# Mutating a minibinder against a RimP N-terminal domain protein

The surface this binder covered in the models was the exposed edge of a beta sheet and the helix beside it, a patch where acidic side chains surround a few hydrophobic ones. It belongs to a ribosome maturation factor RimP N-terminal domain-containing protein from Mycoplasmatota. All structures and binding changes here were computed, not measured.

Target sequence: MDYKKMLIDHFGNVIISAKLTNSFGNTFEVVVNYTDLNDVEDISRKISDFLDTQEWFNDEYTLEVLSKGEDLEIRFEQIGDFINNDVKVTFSKSFNGNEFIIAKILENLNDEIKFLWNQKGNIRKILIPKSEIKKIEKYIKF

Starting minibinder, 89 residues: SPVDWEEVFKNPPKGFRNGEFTPEEILRILRKAKEHLERRGRTGAMPLRARRNKKDPNKIFVSFYSPIPGGFRRPVLPVDLRSPSERNQ

A model of the two together, with the target as the first chain:
Amino acid sequence: MDYKKMLIDHFGNVIISAKLTNSFGNTFEVVVNYTDLNDVEDISRKISDFLDTQEWFNDEYTLEVLSKGEDLEIRFEQIGDFINNDVKVTFSKSFNGNEFIIAKILENLNDEIKFLWNQKGNIRKILIPKSEIKKIEKYIKF
Amino acid sequence: SPVDWEEVFKNPPKGFRNGEFTPEEILRILRKAKEHLERRGRTGAMPLRARRNKKDPNKIFVSFYSPIPGGFRRPVLPVDLRSPSERNQ
Repeated sequence: MDYKKMLIDHFGNVIISAKLTNSFGNTFEVVVNYTDLNDVEDISRKISDFLDTQEWFNDEYTLEVLSKGEDLEIRFEQIGDFINNDVKVTFSKSFNGNEFIIAKILENLNDEIKFLWNQKGNIRKILIPKSEIKKIEKYIKF
Repeated sequence: SPVDWEEVFKNPPKGFRNGEFTPEEILRILRKAKEHLERRGRTGAMPLRARRNKKDPNKIFVSFYSPIPGGFRRPVLPVDLRSPSERNQ
């Protein structure tokens, strides 16, 4: 059975891939073209409901739905999408003795980025040249 | 790096303590998720939250943060709290 075609016929091109693995328990793995957790959860519910109508999918199978992979790095041209988000800024050299900081993006300028930085309770607005930034990454807090 | 499941069971993430689940249910959900992730070799997938399905309250959708090279993914795993015999009644 072409599982990808079956799911695309029902859900459209949000379905990137679908495969059945039989190694250590039957897992039906579906990759979807969403990155937001609420969207992934919503489509997971719909896929689960659809699979419940399928004769081949029974209690021996486990569904696993995965978002597409996300790059952690935020490119300079993407900064506008992350205004007011906390990010990890890694410096080409150090900044005030720091190899990196966690800071909120306030403003994207031509040659600089303005951040709100909480230096152990000392909240500062700082302006950092793009030339001094090695990379900016999404900050994942657990 | 592998998730510290001993710590996860001892102190479940906030997304599991949202009023939808008893403490016993939280532990059962986490145990089922851990067993699945271990079979799949996803030792770095960190559990984030669980949501009960409105259509079938025995189905629980468990979400994770899973690192991959250069990035991450968000796996979602449906877990059924009923035993196999309870599901077949």

The binder's third strand paired with the target's sheet edge at Val65 and Ser67. Its first two strands covered the target helix around Leu37 and Glu41, while its second helix and the following loop reached the target's Glu29 and Glu64. Each step was made on the best design so far.

## Step 1: arginine 73 to leucine

Arg73, on the binder's third strand, only grazed the target's Val31 and Leu66 through Gly69. Predicted affinity fell with leucine. It leaned on the target's Glu64, but the binder shifted and lost backbone hydrogen bonds to the target's Glu70 and Leu72, which probably outweighed the new contact.

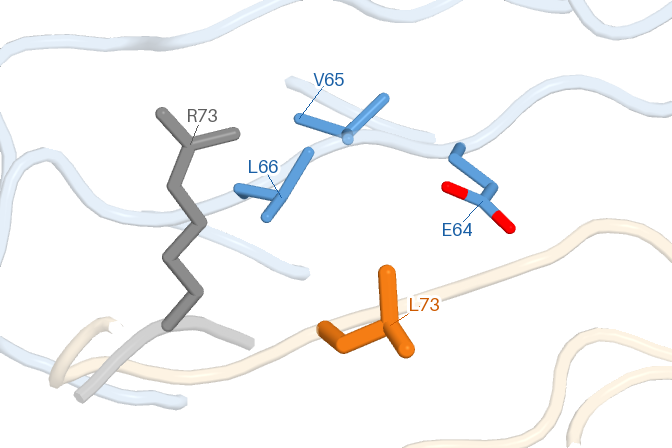
Arginine 73 (gray) to leucine (orange), with target Glu64, Val65 and Leu66 in blue and the old binder overlaid on the new placement. In every panel, a dashed line is a polar contact in that particular model; some don't hold up in repeat predictions, and the text doesn't count them.

## Step 2: arginine 40 to asparagine

From the second helix, Arg40 rested on the target's Thr27 and formed salt bridges with its Glu29 and Glu64. The mutation lowered predicted affinity. Asparagine made no lasting contact and the binder docked differently, presumably because a short, neutral side chain could not hold that acidic pair.

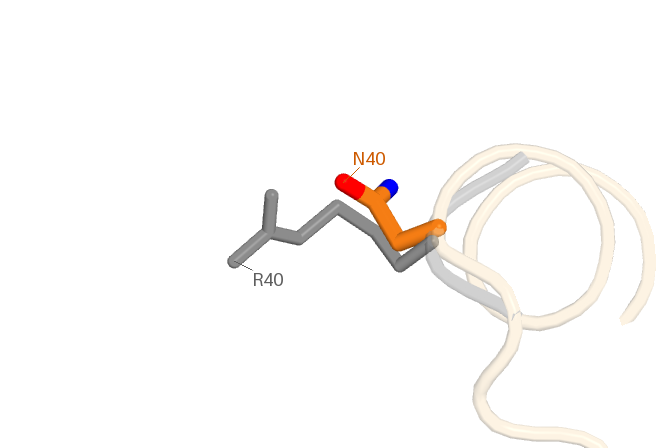
Arginine 40 to asparagine, with the old binder overlaid on the new placement and no target residue near enough to draw.

## Step 3: phenylalanine 72 to tyrosine

Phe72, on the third strand, lay against the target's Glu70 and Leu72 and shared a backbone hydrogen bond with Glu70. Predicted affinity was about the same, so phenylalanine stayed. Tyrosine kept the backbone bond and the Leu72 contact, suggesting that either ring would serve.

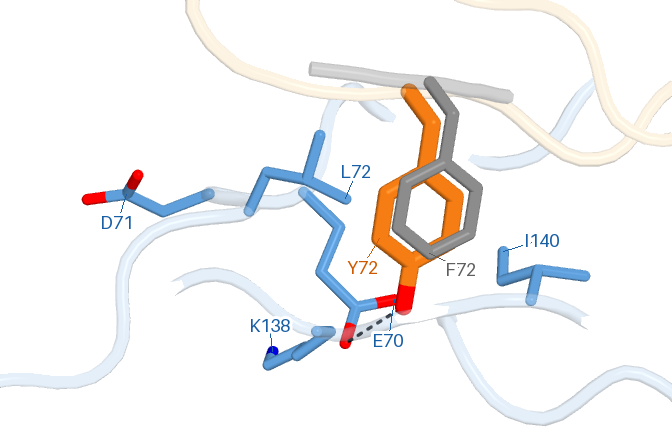
Phenylalanine 72 to tyrosine, near target Glu70, Leu72 and Ile140.

## Step 4: tyrosine 65 to proline

Tyr65, on the second strand, touched the target's Ile140 and Phe142. With proline, predicted affinity fell sharply, and the binder could not be placed reliably. Proline lacks both the aromatic ring and a backbone NH, so it may have disrupted the binder's sheet as well as the contact.

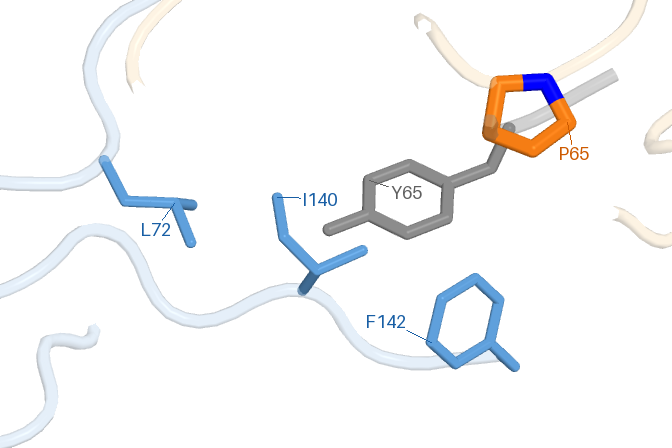
Tyrosine 65 to proline, overlaid on the earlier complex, near target Leu72, Ile140 and Phe142.

## Step 5: arginine 49 to proline

Arg49, on the first strand, met the target helix by covering Leu37, hydrogen bonding to Asn38 and pairing with Glu41. A large fall in predicted affinity followed. No dependable complex emerged, plausibly because proline removed those interactions and distorted the strand too.

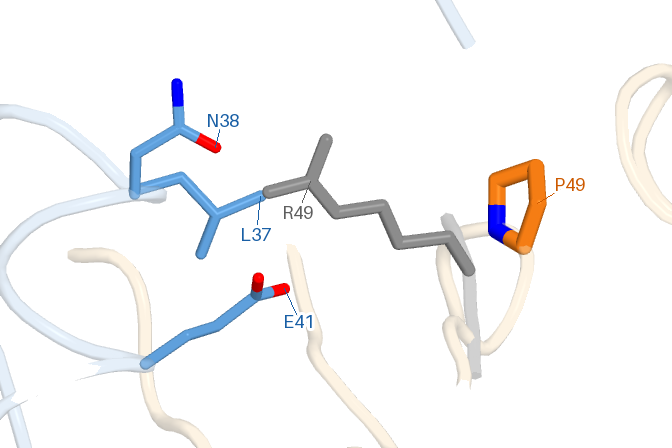
Arginine 49 to proline, beside target Leu37, Asn38 and Glu41.

## Step 6: proline 78 to phenylalanine

Pro78, on the third strand, sat against the target's Leu63. Predicted affinity hardly moved, and the mutation was not kept. Phenylalanine added a backbone hydrogen bond to Leu63 and reached the target's Ser44 and Ser48. However, the binder's Phe61 lost both serines and Lys59 lost its bond to Ser48, so gains and losses may have cancelled.

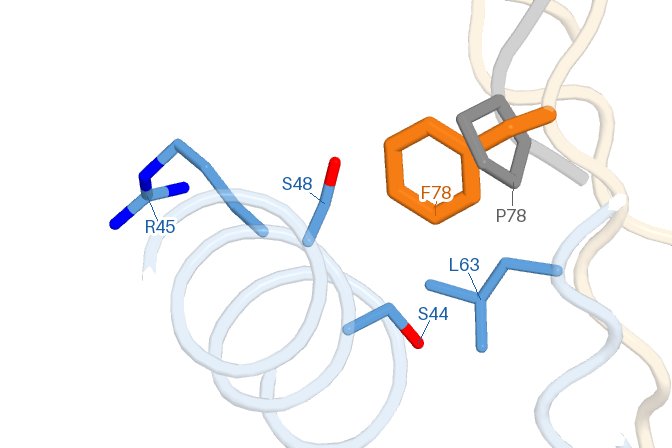
Proline 78 to phenylalanine, with target Ser44, Arg45, Ser48 and Leu63.

## Step 7: serine 63 to glutamate

Ser63, on the second strand, touched the target's Leu37 and hydrogen bonded to its Glu41. Glutamate sent predicted affinity steeply down and left the binding arrangement uncertain. The likely problem was a longer, negative side chain facing another carboxylate.

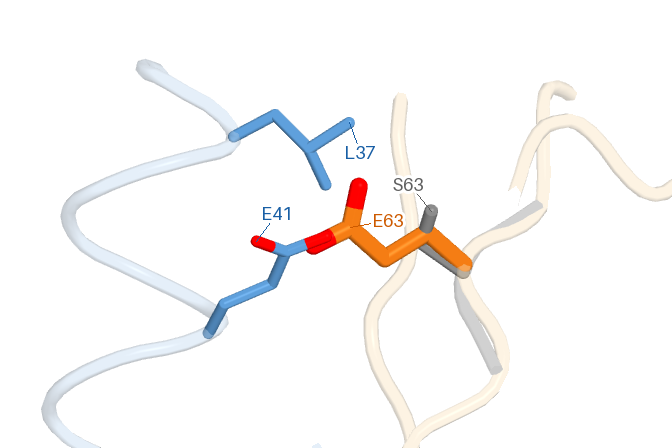
Serine 63 to glutamate, overlaid on the earlier complex, facing target Leu37 and Glu41.

## Step 8: phenylalanine 72 to methionine

This mutation replaced the ring lying on the target's Glu70 and Leu72 with a flexible chain. Predicted affinity fell. The binder settled differently, with Met72 on the target's Glu41 and Ser44 and its backbone paired with Val65. Given that tyrosine was tolerated, an aromatic ring here may have helped set the strand's register.

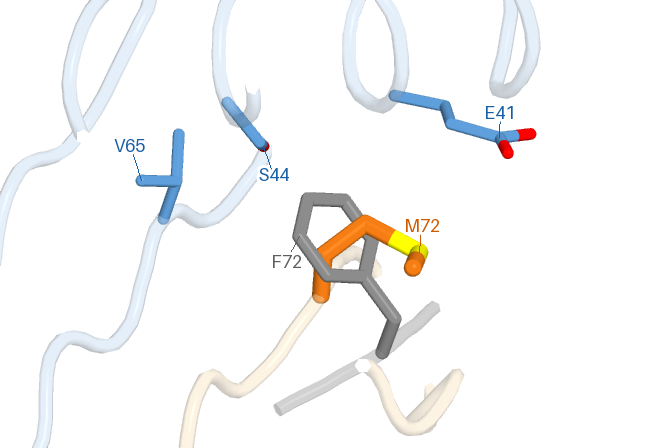
Phenylalanine 72 to methionine, with the old binder overlaid on the new placement, near target Glu41, Ser44 and Val65.

## Step 9: proline 67 to lysine, arginine 74 to leucine, proline 78 to glutamate

Pro67, on the second strand, had no steady target contact, and Pro78 touched the target's Leu63. Arg74, on the third strand, lay on the target's Leu37, hydrogen bonded with Thr35 and Ser67, and formed a salt bridge with Glu70. Together the mutations raised predicted affinity, and all three were carried forward.

Lys67 made no steady contact either. Leu74 kept Leu37 and the backbone bonds to Ser67, while Glu78 bonded to the target's Ser48 and the backbone of Leu63. Longer strand pairing may have helped, but phenylalanine had made the same backbone bond without a gain, and no single mutation can take the credit.

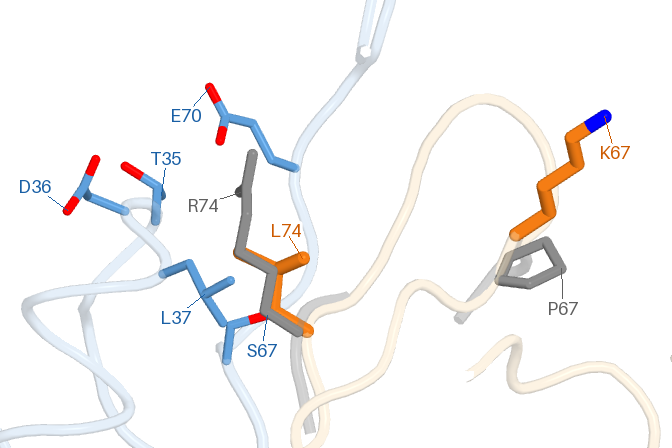
Arginine 74 to leucine and proline 67 to lysine, with target Thr35, Leu37, Ser67 and Glu70.

## Step 10: arginine 40 to asparagine, serine 63 to valine, phenylalanine 72 to arginine

Arg40 bridged the target's Glu29 and Glu64, Ser63 met its Leu37 and Glu41, and Phe72 touched its Glu70, Leu72 and Ile140. Predicted affinity dropped heavily, with no trustworthy placement of the binder. Asparagine 40 had already hurt on its own, and losing the serine hydroxyl and the ring may have added to that.

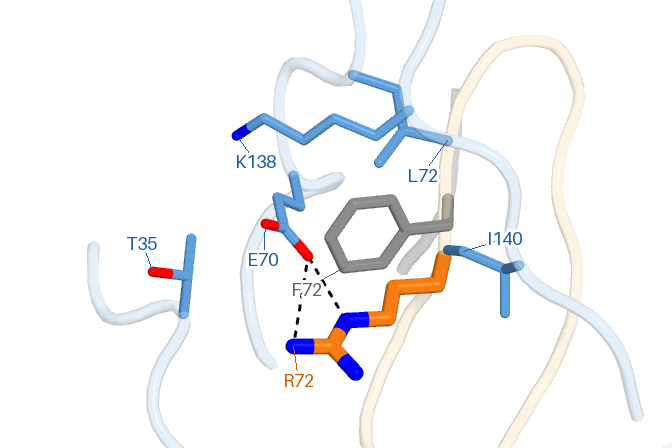
Phenylalanine 72 to arginine, near target Glu70, Leu72, Lys138 and Ile140.

## Step 11: valine 76 to methionine

Val76, midway along the third strand, nestled against the target's Val40, Glu41 and Ser44 while its backbone paired with Val65. The fall in predicted affinity was large. Methionine kept the backbone bond and touched Val65, but lost the helix contacts. A compact, beta-branched side chain apparently fitted this space much better than a long one.

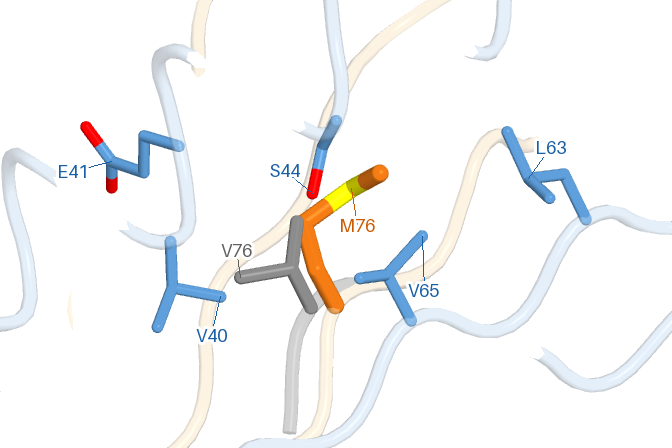
Valine 76 to methionine, among target Val40, Glu41, Ser44 and Val65.

## Step 12: serine 63 to glutamate

In the design from step 9, Ser63 touched the target's Leu37 and Glu41 and still hydrogen bonded to the latter. Predicted affinity again fell sharply. This time the model showed Glu63 close to Glu41 without that bond, supporting charge repulsion as a cause. A new salt bridge from the binder's Arg51 to Glu41 did not compensate.

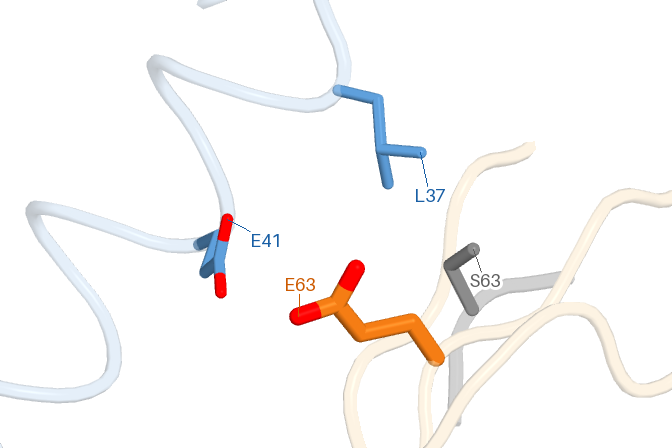
Serine 63 to glutamate, beside target Leu37 and Glu41.

## Step 13: arginine 73 to tyrosine

Arg73 now donated a hydrogen bond to the backbone of the target's Ser67. Tyrosine brought predicted affinity down. Its ring lay along the target's Ser67 and Lys68, but the binder's Gly70 lost its backbone bond to the target's Leu72, as it had with leucine. Both replacements also removed a positive charge, which may matter on this acidic surface.

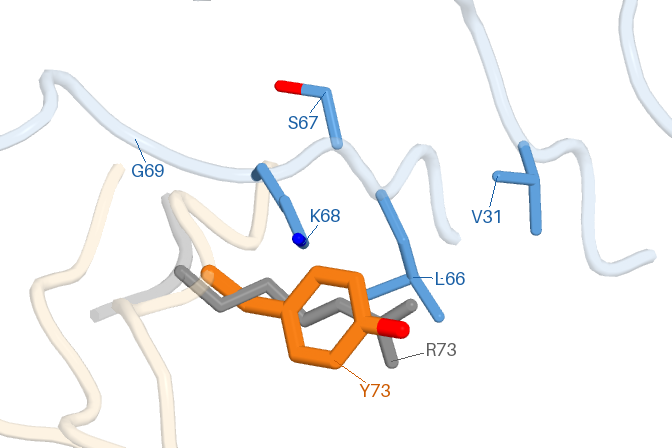
Arginine 73 to tyrosine, near target Leu66, Ser67 and Lys68.

## Step 14: leucine 74 to proline

Leu74 touched the target's Leu37 and used its backbone to bond with Ser67. Predicted affinity rose, making this the best design so far. Proline itself only brushed the target's Leu66 and Asp71, but the binder shifted: Lys59 traded the target's Asp52 for Asp59, Tyr65 reached its Gln78, and Arg73 settled on its Ser67. The proline's own contacts did not explain the gain, which may have come from the repositioning.

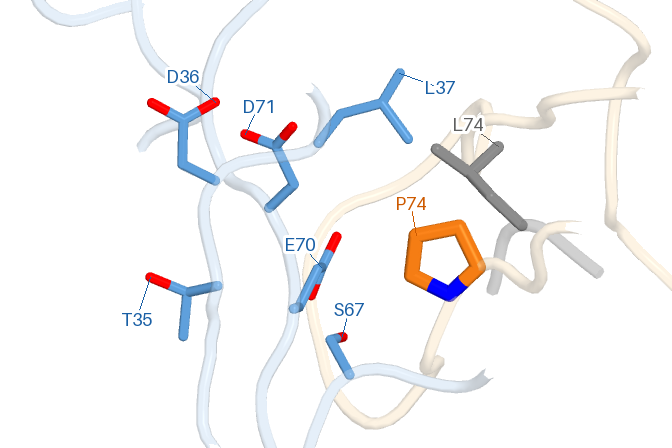
Leucine 74 to proline, with target Thr35, Leu37, Ser67 and Asp71.

## Step 15: arginine 51 to aspartate, phenylalanine 64 to tryptophan, leucine 77 to asparagine

Arg51, on the first strand, sat near the target's like-charged Arg45. Phe64, on the second, skimmed the target's Leu37, and Leu77, on the third, rested on its Glu64. Predicted affinity plunged, and no reliable complex was found. Aspartate might have been repelled by the target's Glu41, or the other mutations might have disturbed the binder's sheet, but the effects could not be separated.

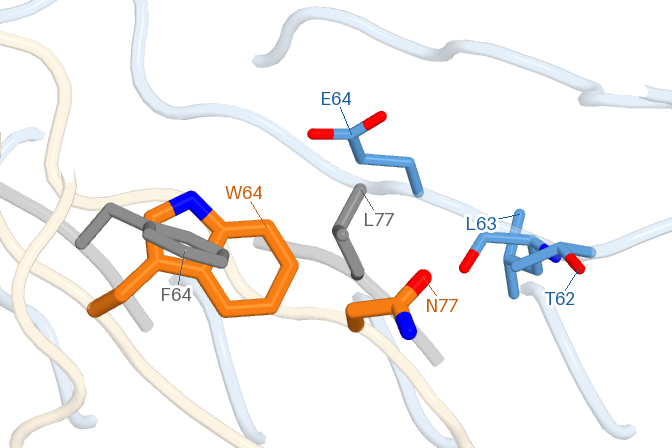
Leucine 77 to asparagine and phenylalanine 64 to tryptophan, with target Thr62, Leu63 and Glu64.

## Step 16: proline 75 to leucine

Pro75, on the third strand, contacted the target's Glu64 and Leu66. Leucine raised predicted affinity and was kept. It touched only Leu66, but neighboring Pro74 now fitted against the target's Thr35 and Leu37, and Arg49 regained the Leu37 contact lost in step 14. Removing one of two consecutive prolines probably let the strand seat more closely.

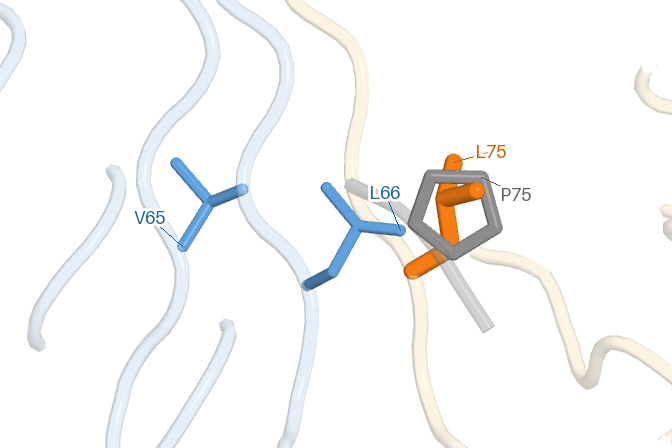
Proline 75 to leucine, with the old binder overlaid on the new placement, beside target Val65 and Leu66.

## Step 17: arginine 82 to tyrosine

Arg82, in a binder loop, formed a salt bridge with the target's Asp59. Predicted affinity was essentially unchanged, and arginine stayed. Tyrosine found no stable partner, so the bridge seemed dispensable, perhaps because the binder's Lys59 also paired with Asp59.

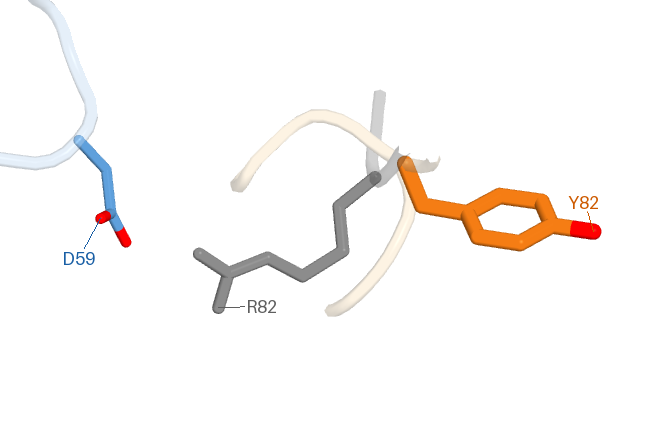
Arginine 82 to tyrosine, near target Asp59.

## Step 18: histidine 36 to tyrosine

His36, on the second helix, touched the target's Thr27 and Thr62 and hydrogen bonded to its Glu64. With tyrosine, predicted affinity held about level, so histidine remained. The new ring lay on Thr62 and Glu64 and bonded to Thr27 and Glu64, apparently doing much the same job.

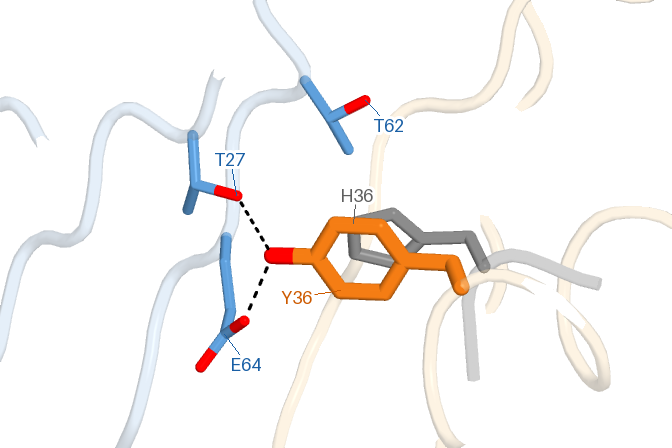
Histidine 36 to tyrosine, with target Thr27, Thr62 and Glu64.

## Step 19: histidine 36 to leucine, arginine 42 to alanine, proline 74 to leucine

His36 bonded to the target's Glu64, and the loop residue Arg42 formed salt bridges with its Glu29 and Glu64. Pro74 touched the target's Thr35, Leu37, Val40 and Ser67. The combination cut predicted affinity greatly.

Leu36 scarcely reached the target's Thr62 and Ala42 had no steady contact, whereas Leu74 still held Leu37 and Ser67. Losing the polar network around Glu64 was a plausible cause, though leucine had also trailed proline at position 74 before.

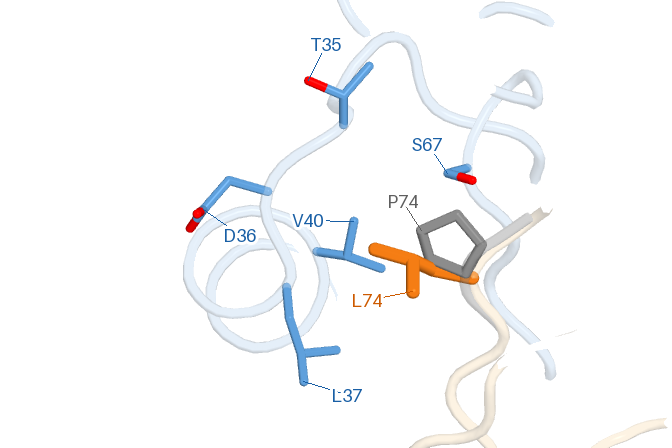
Proline 74 to leucine, with the old binder overlaid on the new placement, near target Thr35, Leu37, Val40 and Ser67.

## The resulting design

The best design overall came from step 16, with predicted affinity far above the start and a confidently modelled interface. It carried proline 67 to lysine, arginine 74 to proline, proline 75 to leucine and proline 78 to glutamate.

Final sequence: SPVDWEEVFKNPPKGFRNGEFTPEEILRILRKAKEHLERRGRTGAMPLRARRNKKDPNKIFVSFYSKIPGGFRPLVLEVDLRSPSERNQ

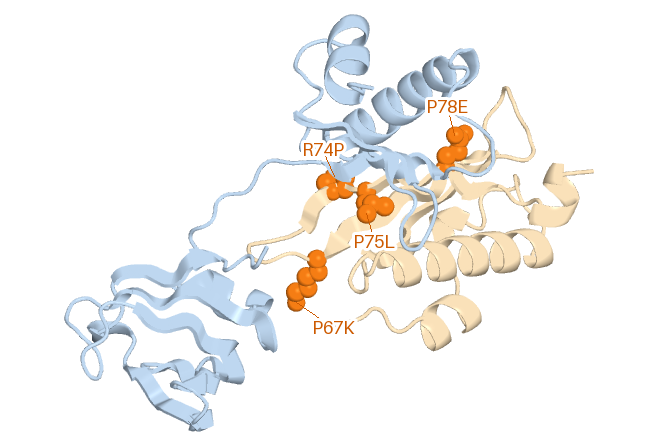
The final complex, with the target pale blue, the binder pale orange and side chains that differ from the start as orange spheres.

## What this target wants from a binder

The predictions favored a binder strand paired with the target's Leu63, Val65 and Ser67. Along it, they preferred proline at 74, leucine at 75 and compact valine at 76. Glutamate at 78 reached the target's Ser48, although it was tested only in combination.

Around that strand, they favored positive charges and hydrogen bond donors facing the target's acids: Arg40 and Arg42 at Glu29 and Glu64, a polar ring at binder position 36, and Arg49 with a small Ser63 at Glu41. An aromatic ring at binder position 72 and arginine at 73 also beat the alternatives tried, while Arg82 was replaceable.

The models argued against a negative charge at binder position 63, a long side chain at 76, a short neutral one at 40, and proline at 49 or 65. Proline had to be judged site by site, since predicted affinity rose both on adding it at 74 and on removing it at 75.